The target was CDP-paratose 2-epimerase from Chloroflexota, an enzyme that interconverts two CDP-linked sugars; the chain used here may be only one domain of it.

Target sequence: MNIEITRKKNNLYRLHDKTIVNASVDDTFNFFSSADNLNFITPPWLRFNIETPRPITMKKNTIIDYKLKLHMISVRWRSLIELWDPPNSFVDKQLIGPYNHWRHLHKIIRLSDKETVVEDIVDYRIPFGFLGRAINYFYVKKDLVKIFSYRKNQIVSYFNN

The site combined a strand running from L70 to R76, a loop at G97, P98 and Y99, a second loop from I126 to F128, and helical residues between F130 and K146. Much of it was greasy or aromatic, notably L70, I73, F128, L131, I135 and Y139, while D143 and K142 supplied charge near one edge. The binder was a 63-residue minibinder that met this surface mainly with its first and third helices.

Starting binder sequence: DDALFAEAEAHLSPRQLRKYRRIKRRAERAARENPNGDGGLSPEERVRRRLIVAMMYLWNLDR

Predicted complex (target, then binder):
Amino acid sequence: MNIEITRKKNNLYRLHDKTIVNASVDDTFNFFSSADNLNFITPPWLRFNIETPRPITMKKNTIIDYKLKLHMISVRWRSLIELWDPPNSFVDKQLIGPYNHWRHLHKIIRLSDKETVVEDIVDYRIPFGFLGRAINYFYVKKDLVKIFSYRKNQIVSYFNN
Amino acid sequence: DDALFAEAEAHLSPRQLRKYRRIKRRAERAARENPNGDGGLSPEERVRRRLIVAMMYLWNLDR
């Protein structure tokens, strides 16, 4: 499935992607519960660095602080785990970062004992109101496709050998 | 495209704009010093992408 970005109400955009992995639902969900695996699926050019002291216990209301570089700009990002529902789903939401709004729903859906769908649904909004439409079209959409394409490739590589 | 940046810059406070202008000067200098950088991206495109991120981030830090 190709990564799709569609426009919703109030200049909210939705990124939607599905990835099939050769693993059980439980193994797939457990992959995402590890901070090291988050680092593995994040593009290296973002220089992703988790600042929250380890160990990190993933659960509802966990806060994760990290830094990354977006086009050479150091950006502080604070995420809230809004939902933690193993083995089915979790949600991270931006509390501090470059977006007006960012909410990432991860769904882990059983296809069989050995096949699982990882579904990514990101709702995001860019600051500056109506200018955000142009900023999304020319810049942000392209960056997100690159980031989530890398993420998809790393997830497939990890599970599908 | 200049109109998009001029309008977005107008949303920045004087403090944010001072930081933004410093970032802009550094980005333009880096692009001149490495005109064949990031495969496929022109120096202008690299500057524009950096400035978009700078504006988005600076705007949200004060909210």

The structures and binding effects described here were all computed; none was measured in a laboratory. Each round altered the running best, which was replaced only when a variant ranked higher.

The first round combined R48W, M55Y and W59L, all on the binder's third helix. R48 had rested on target Y139, M55 on F128, and W59 on P127 and F128. The triple variant ranked far lower, and the starting design stayed the running best. The model gave no reliable placement, so no new contacts could be read. Leucine's lack of an aromatic ring beside F128 may have contributed, but the three changes could not be separated.

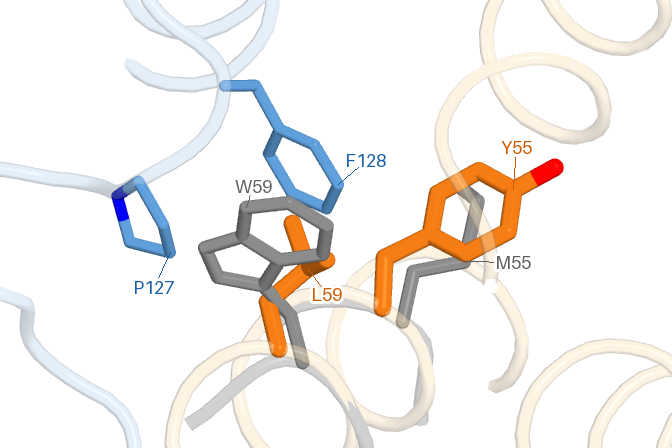
Binder changes W59L and M55Y near target residues P127 and F128, with the old side chains in gray, the new ones in orange and the target's residues in blue. These views use one predicted model apiece and draw its polar contacts as dashes; only those that persist from model to model count as bonds in the text.

The second round joined F5Y and A8G on helix 1 to V53A on helix 3. F5 had packed against Y139, A8 had sat only at the fringe of F128 and L131, and V53 had filled space beside L70, H71 and I73. This set was predicted to be severely damaging, and it was not carried forward. Again the predicted complex was too uncertain to show contacts. Alanine's smaller side chain probably offered less to the greasy strand, though the blame could not be assigned to it alone.

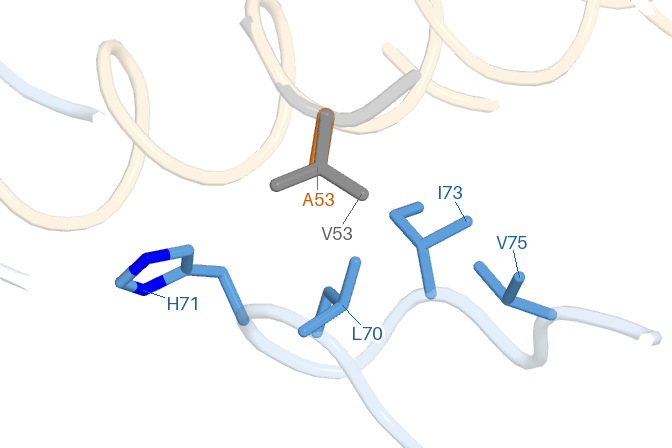
Binder change V53A beside target residues L70, H71, I73 and V75.

Next came R49I, R50N and N60D. R49 had touched H71 and Y139 and formed a salt bridge with D143, despite lying near the like-charged K142. R50 had hydrogen-bonded to the backbone of H71 and covered H71, M72 and I73, while N60 had bonded to the backbone of G97, P98 and Y99. Together the changes ranked lower, and the running best was unchanged. I49 kept its neighbors but not the salt bridge, N50 reached only M72, and D60 was left with marginal contact at G97 and Y99. Losing those polar links probably hurt, in shares that remained unknown.

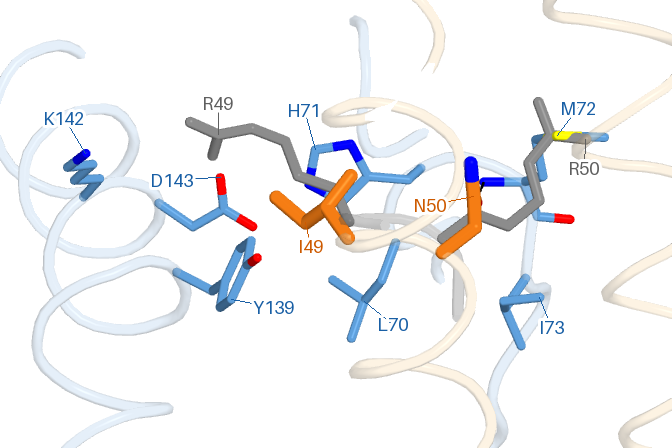
Binder changes R49I and R50N near target residues H71, M72, I73, Y139 and D143.

The fourth round tested R49H alone, replacing the arginine that paired with D143 and lay against H71 and Y139. It too ranked lower and was set aside. H49 still touched H71 and Y139, but the salt bridge was gone, which was the likeliest reason for the loss.

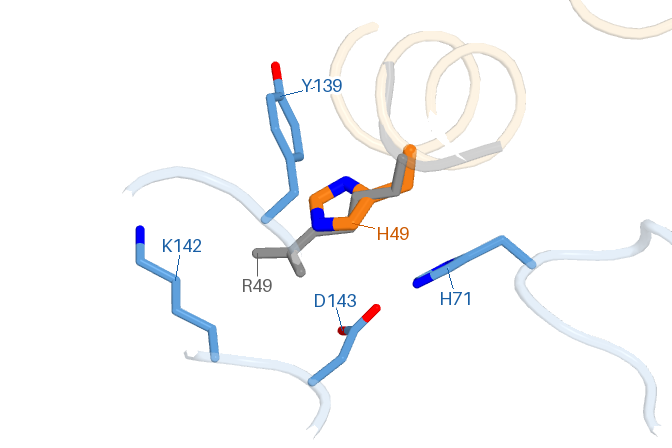
Binder change R49H near target residues H71, Y139, K142 and D143.

Round five paired I52N with Y57H. I52 had packed against I135 and Y139; Y57 had covered V75, R76, G97 and P98 and hydrogen-bonded to the backbone of R76. The pair was predicted to be strongly damaging, so the starting design remained in place. No dependable pose emerged. Asparagine was probably too polar for the greasy patch at I135, although the effect of Y57H could not be told apart.

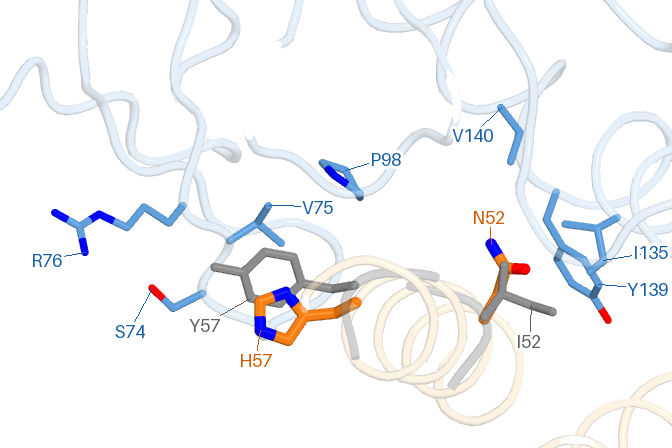
Binder changes Y57H and I52N near target residues V75, R76, P98, I135 and Y139.

In the sixth round, L4F joined R49H and R50Y. L4 had nestled against L131, A134 and I135; R49 and R50 had held the H71 region, with R49 also paired to D143. The combination ranked far lower and was dropped. Its placement was unreliable, leaving no contacts to interpret. R49H had already been unfavorable by itself, though less severely, so the other changes probably added to the harm.

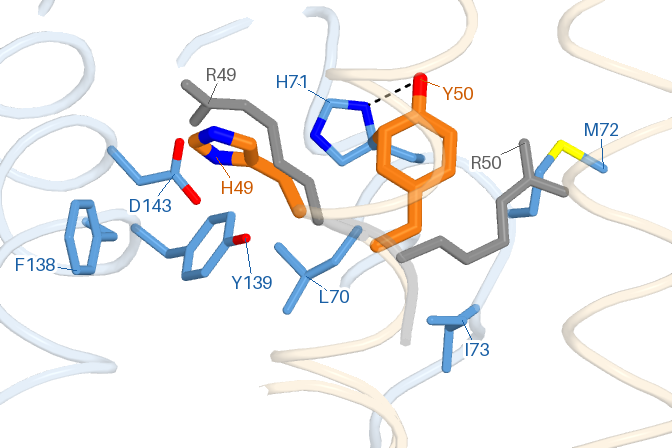
Binder changes R49H and R50Y near target residues H71, M72, I73, Y139 and D143.

Round seven put R49H together with N60A, removing both the arginine opposite D143 and the asparagine that bonded to the loop backbone at G97, P98 and Y99. The double change was predicted to be damaging, and the running best stood. H49 now hydrogen-bonded to H71 and still touched Y139, while A60 merely rested on P98. Alanine could not replace the asparagine's side-chain hydrogen bonds, a plausible part of the loss alongside the missing salt bridge.

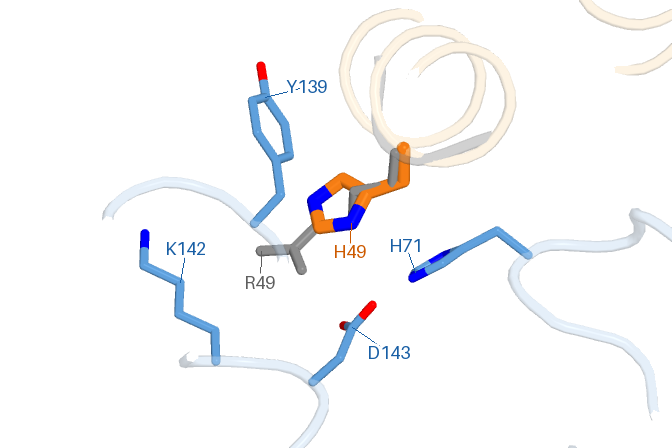
Binder change R49H near target residues H71, Y139, K142 and D143.

The eighth round made one change, H11F, on helix 1, where the histidine had lain against F128. It was predicted to be advantageous, and the H11F design became the running best. F11 kept F128 and added L131. A larger, less polar ring probably suited this greasy pair better.

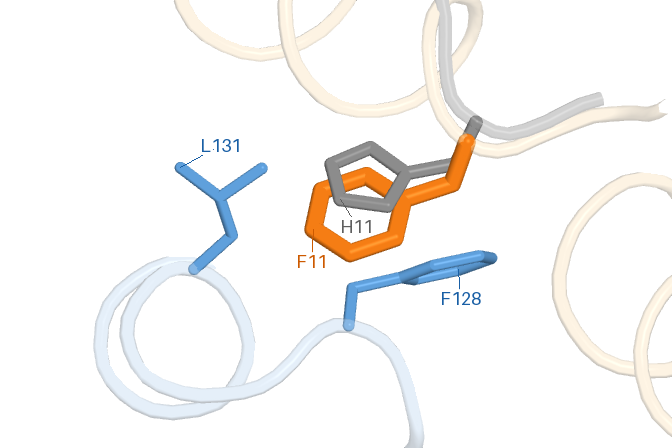
Binder change H11F beside target residues F128 and L131.

From that design, round nine introduced E7Q, R49Q and A54S. E7 had touched L131, R49 had kept its salt bridge to D143, and A54 had packed on I73. The trio ranked lower and was not kept. Q7 still met L131; Q49 bonded to H71 and touched Y139 but could not form a salt bridge; S54 only grazed I73. The lost charge pairing was one likely cause, though not an isolated one.

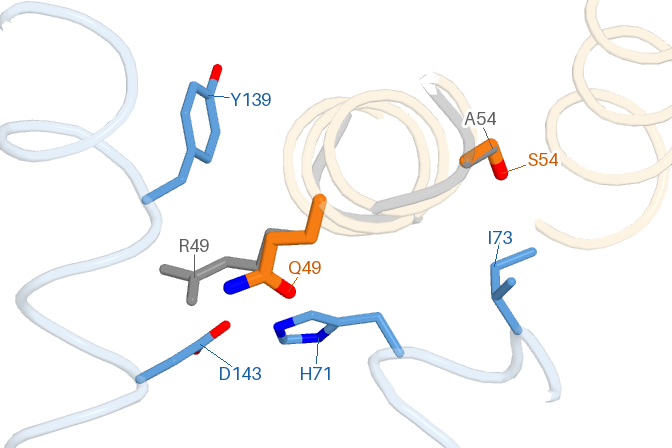
Binder changes R49Q and A54S near target residues H71, I73, Y139 and D143.

Round ten tested V53T alone, at the position facing L70, H71 and I73. The change was predicted to be tolerated, ranking about level, so the H11F design was retained. T53 held on to L70 and I73 but not H71, and neighboring R50 also lost its contacts with H71. Threonine's similar size may explain why the swap cost so little.

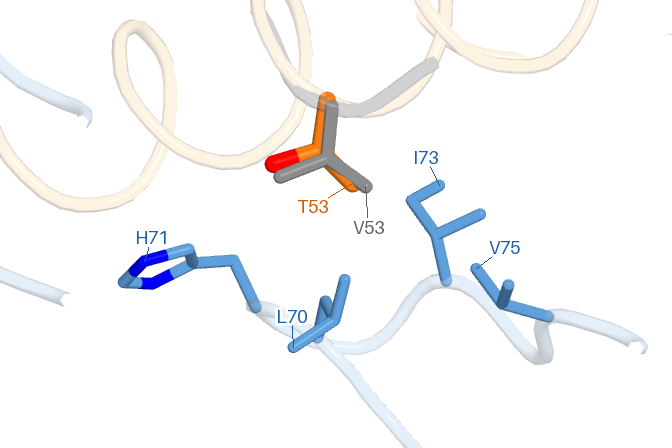
Binder change V53T beside target residues L70, H71, I73 and V75.

The next round combined E7M, beside L131, with N60Q, at the asparagine that now bonded to the backbone of P98 and Y99. This pair ranked far lower, leaving the running best as it was. M7 reached both L131 and F128, and Q60 still bonded to the backbone of Y99. Elsewhere, L4 lost A134 and I135, and F5 lost Y139. Those losses fit the poor ranking, but the contacts did not show which change caused them.

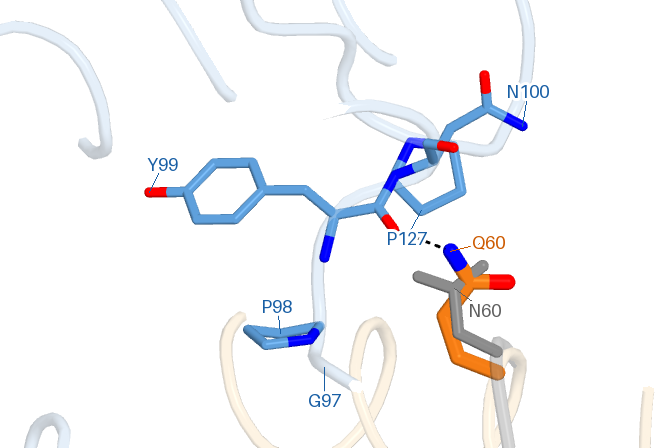
Binder change N60Q near target residues G97, P98, Y99, N100 and P127.

Round twelve brought D1Y, F11Y and R49W. D1 had only brushed Y139, F11 had packed on F128 and L131, and R49 had joined H71, Y139 and D143. The set was predicted to be very damaging and was discarded. Y1 gained nothing clear, while Y11 kept its greasy contacts and added a hydrogen bond to the backbone of F128. W49 touched H71, Y139 and D143 without the salt bridge, a loss that may have mattered, although three changes were mixed.

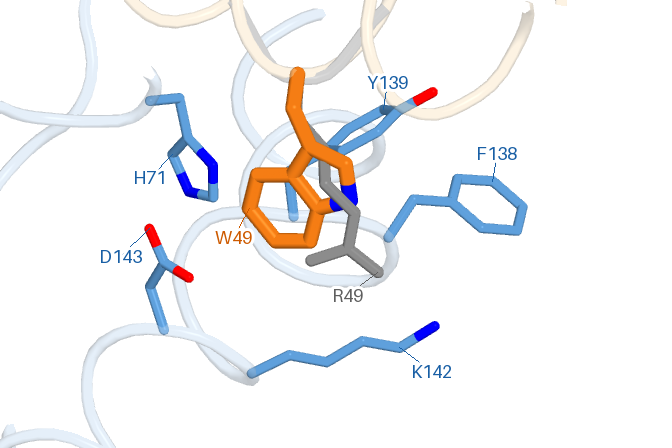
Binder change R49W near target residues H71, Y139, K142 and D143.

E7A was tried by itself in round thirteen, at the glutamate resting on L131. It ranked about the same, so the running best did not change. A7 still touched L131. The glutamate had shown no charge pairing there, which probably made its loss easy to absorb.

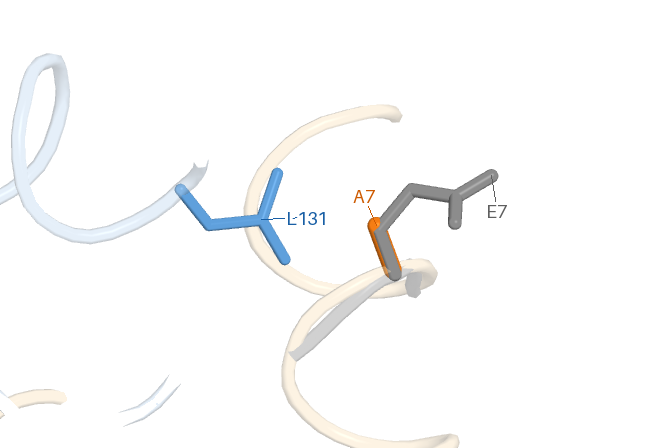
Binder change E7A beside target residue L131.

The fourteenth round changed three helix 3 residues: M55Q, Y57Q and N60D. M55 had met F128, Y57 had spanned V75, R76, G97 and P98 with a hydrogen bond to the backbone of R76, and N60 had bonded to the backbone of P98 and Y99. The result ranked far lower and was rejected. With no trustworthy placement, the new contacts were unknown. Glutamine's lack of an aromatic ring at position 57 may have weakened cover over the loop, but the changes were not separated.

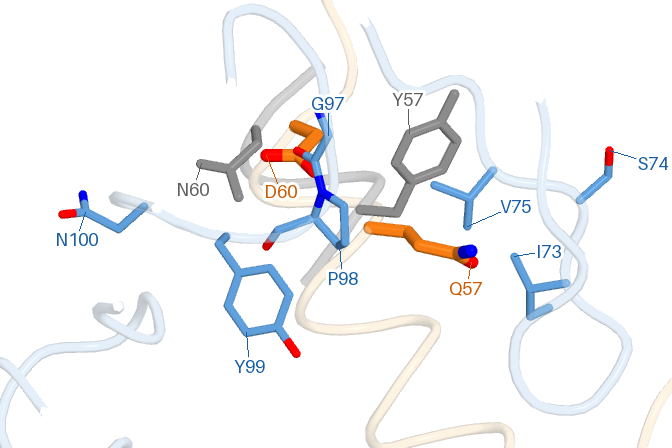
Binder changes Y57Q and N60D, laid onto the earlier design's pose, near target residues V75, G97, P98 and Y99.

Round fifteen combined E7N, I52W and M56F. E7 had touched L131, I52 had packed on I135 and Y139, and M56 had filled a pocket lined by P98, Y99, I126, P127 and V140. The trio was predicted to be highly damaging, and the H11F design was kept. N7 stayed on L131, W52 spread over H71, I135, Y139 and V140, and F56 gained F128 and I135 but lost Y99. These broad contacts did not explain the result; the added bulk may have fitted poorly.

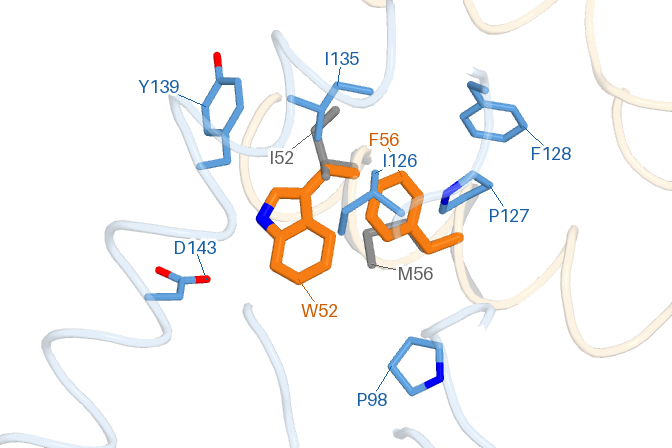
Binder changes M56F and I52W near target residues P98, I126, P127, F128, I135 and Y139.

The sixteenth round joined R50T, V53T and W59Y. R50 had covered H71, M72 and I73 and bonded to the backbone of H71, V53 had packed on L70, H71 and I73, and W59 on P127 and F128. The combination ranked higher and became the running best. T50 bonded to the backbone of M72, T53 kept L70 and I73, and Y59 kept both its partners. R49 also gained a hydrogen bond to the backbone of Y139. Y59 preserved an aromatic ring beside F128, which may have helped; since V53T alone had been neutral, the gain probably needed R50T, W59Y or the combination.

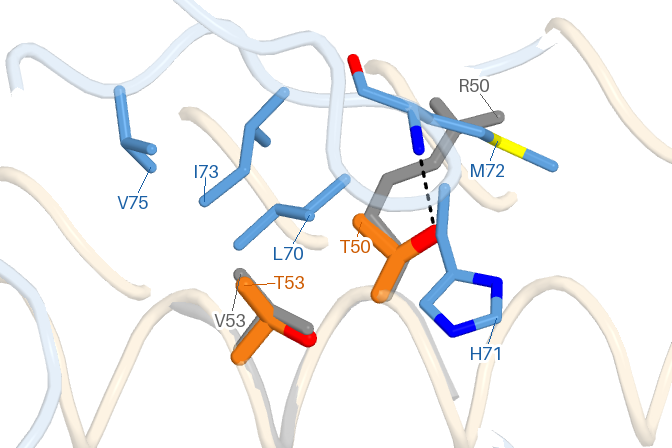
Binder changes V53T and R50T near target residues L70, H71, M72, I73 and V75.

Round seventeen paired R48G with R49H. R48 had rested on Y139, while R49 had touched H71 and Y139, paired with D143 and lain near K142. The pair was predicted to be advantageous and was carried forward. G48 barely met Y139, but H49 hydrogen-bonded to both H71 and D143. I23 and T50 now reached I73, and A30 reached M72. The polar link to D143, absent when R49H was tried earlier, may explain the different result, though R48G and the altered background were also involved.

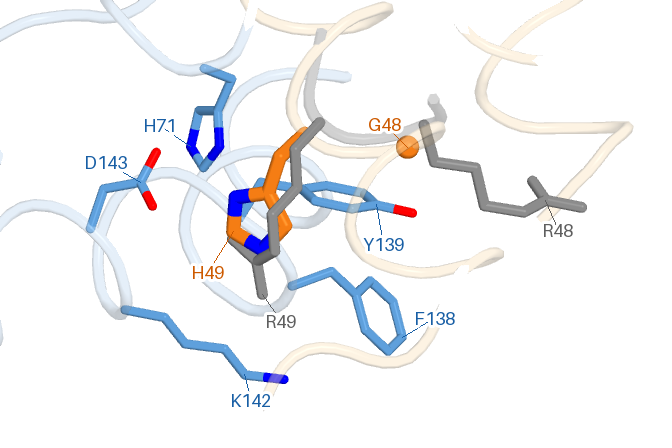
Binder changes R49H and R48G near target residues H71, Y139, K142 and D143.

This last variant was the overall best, predicted to rank far above the starting design. It carried H11F, R48G, R49H, R50T, V53T and W59Y.

Final binder sequence: DDALFAEAEAFLSPRQLRKYRRIKRRAERAARENPNGDGGLSPEERVGHTLITAMMYLYNLDR

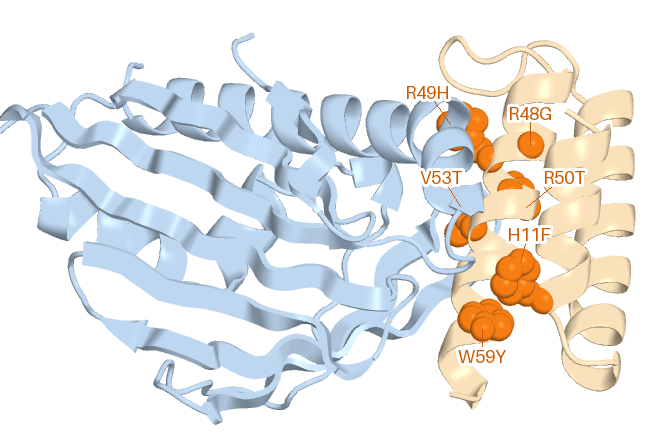
The whole final complex, with the target in pale blue, the binder in pale orange and the side chains that differ from the start as orange spheres.

Overall, the predictions favored a binder that covered this target's greasy surface and kept a few well-placed polar links. The clearest lesson was at position 11, where phenylalanine against F128 and L131 improved on histidine. Position 7 needed little beyond light contact with L131, as alanine was tolerated. Position 53 accepted a compact valine or threonine against L70 and I73; alanine appeared only in a failed combination.

Other lessons were less certain because changes came together. L4, F5, I52, M55, M56 and Y57 survived into the final design, and every round that replaced one of them ranked far lower, so keeping their greasy or aromatic cover was the safer choice. Position 59 seemed to suit an aromatic residue, with tyrosine present in a successful set and leucine in a failed one. N60 was best left as asparagine: aspartate, alanine and glutamine all appeared only in losing rounds. At position 50, threonine belonged to a successful set, whereas asparagine and tyrosine did not.

Position 49 depended most on its surroundings. It favored a polar side chain able to engage D143, but histidine succeeded only in the later background alongside R48G. The predictions advised against giving up that link, placing polar residues against the I135 patch, or assuming that more bulk and more contact would mean stronger binding.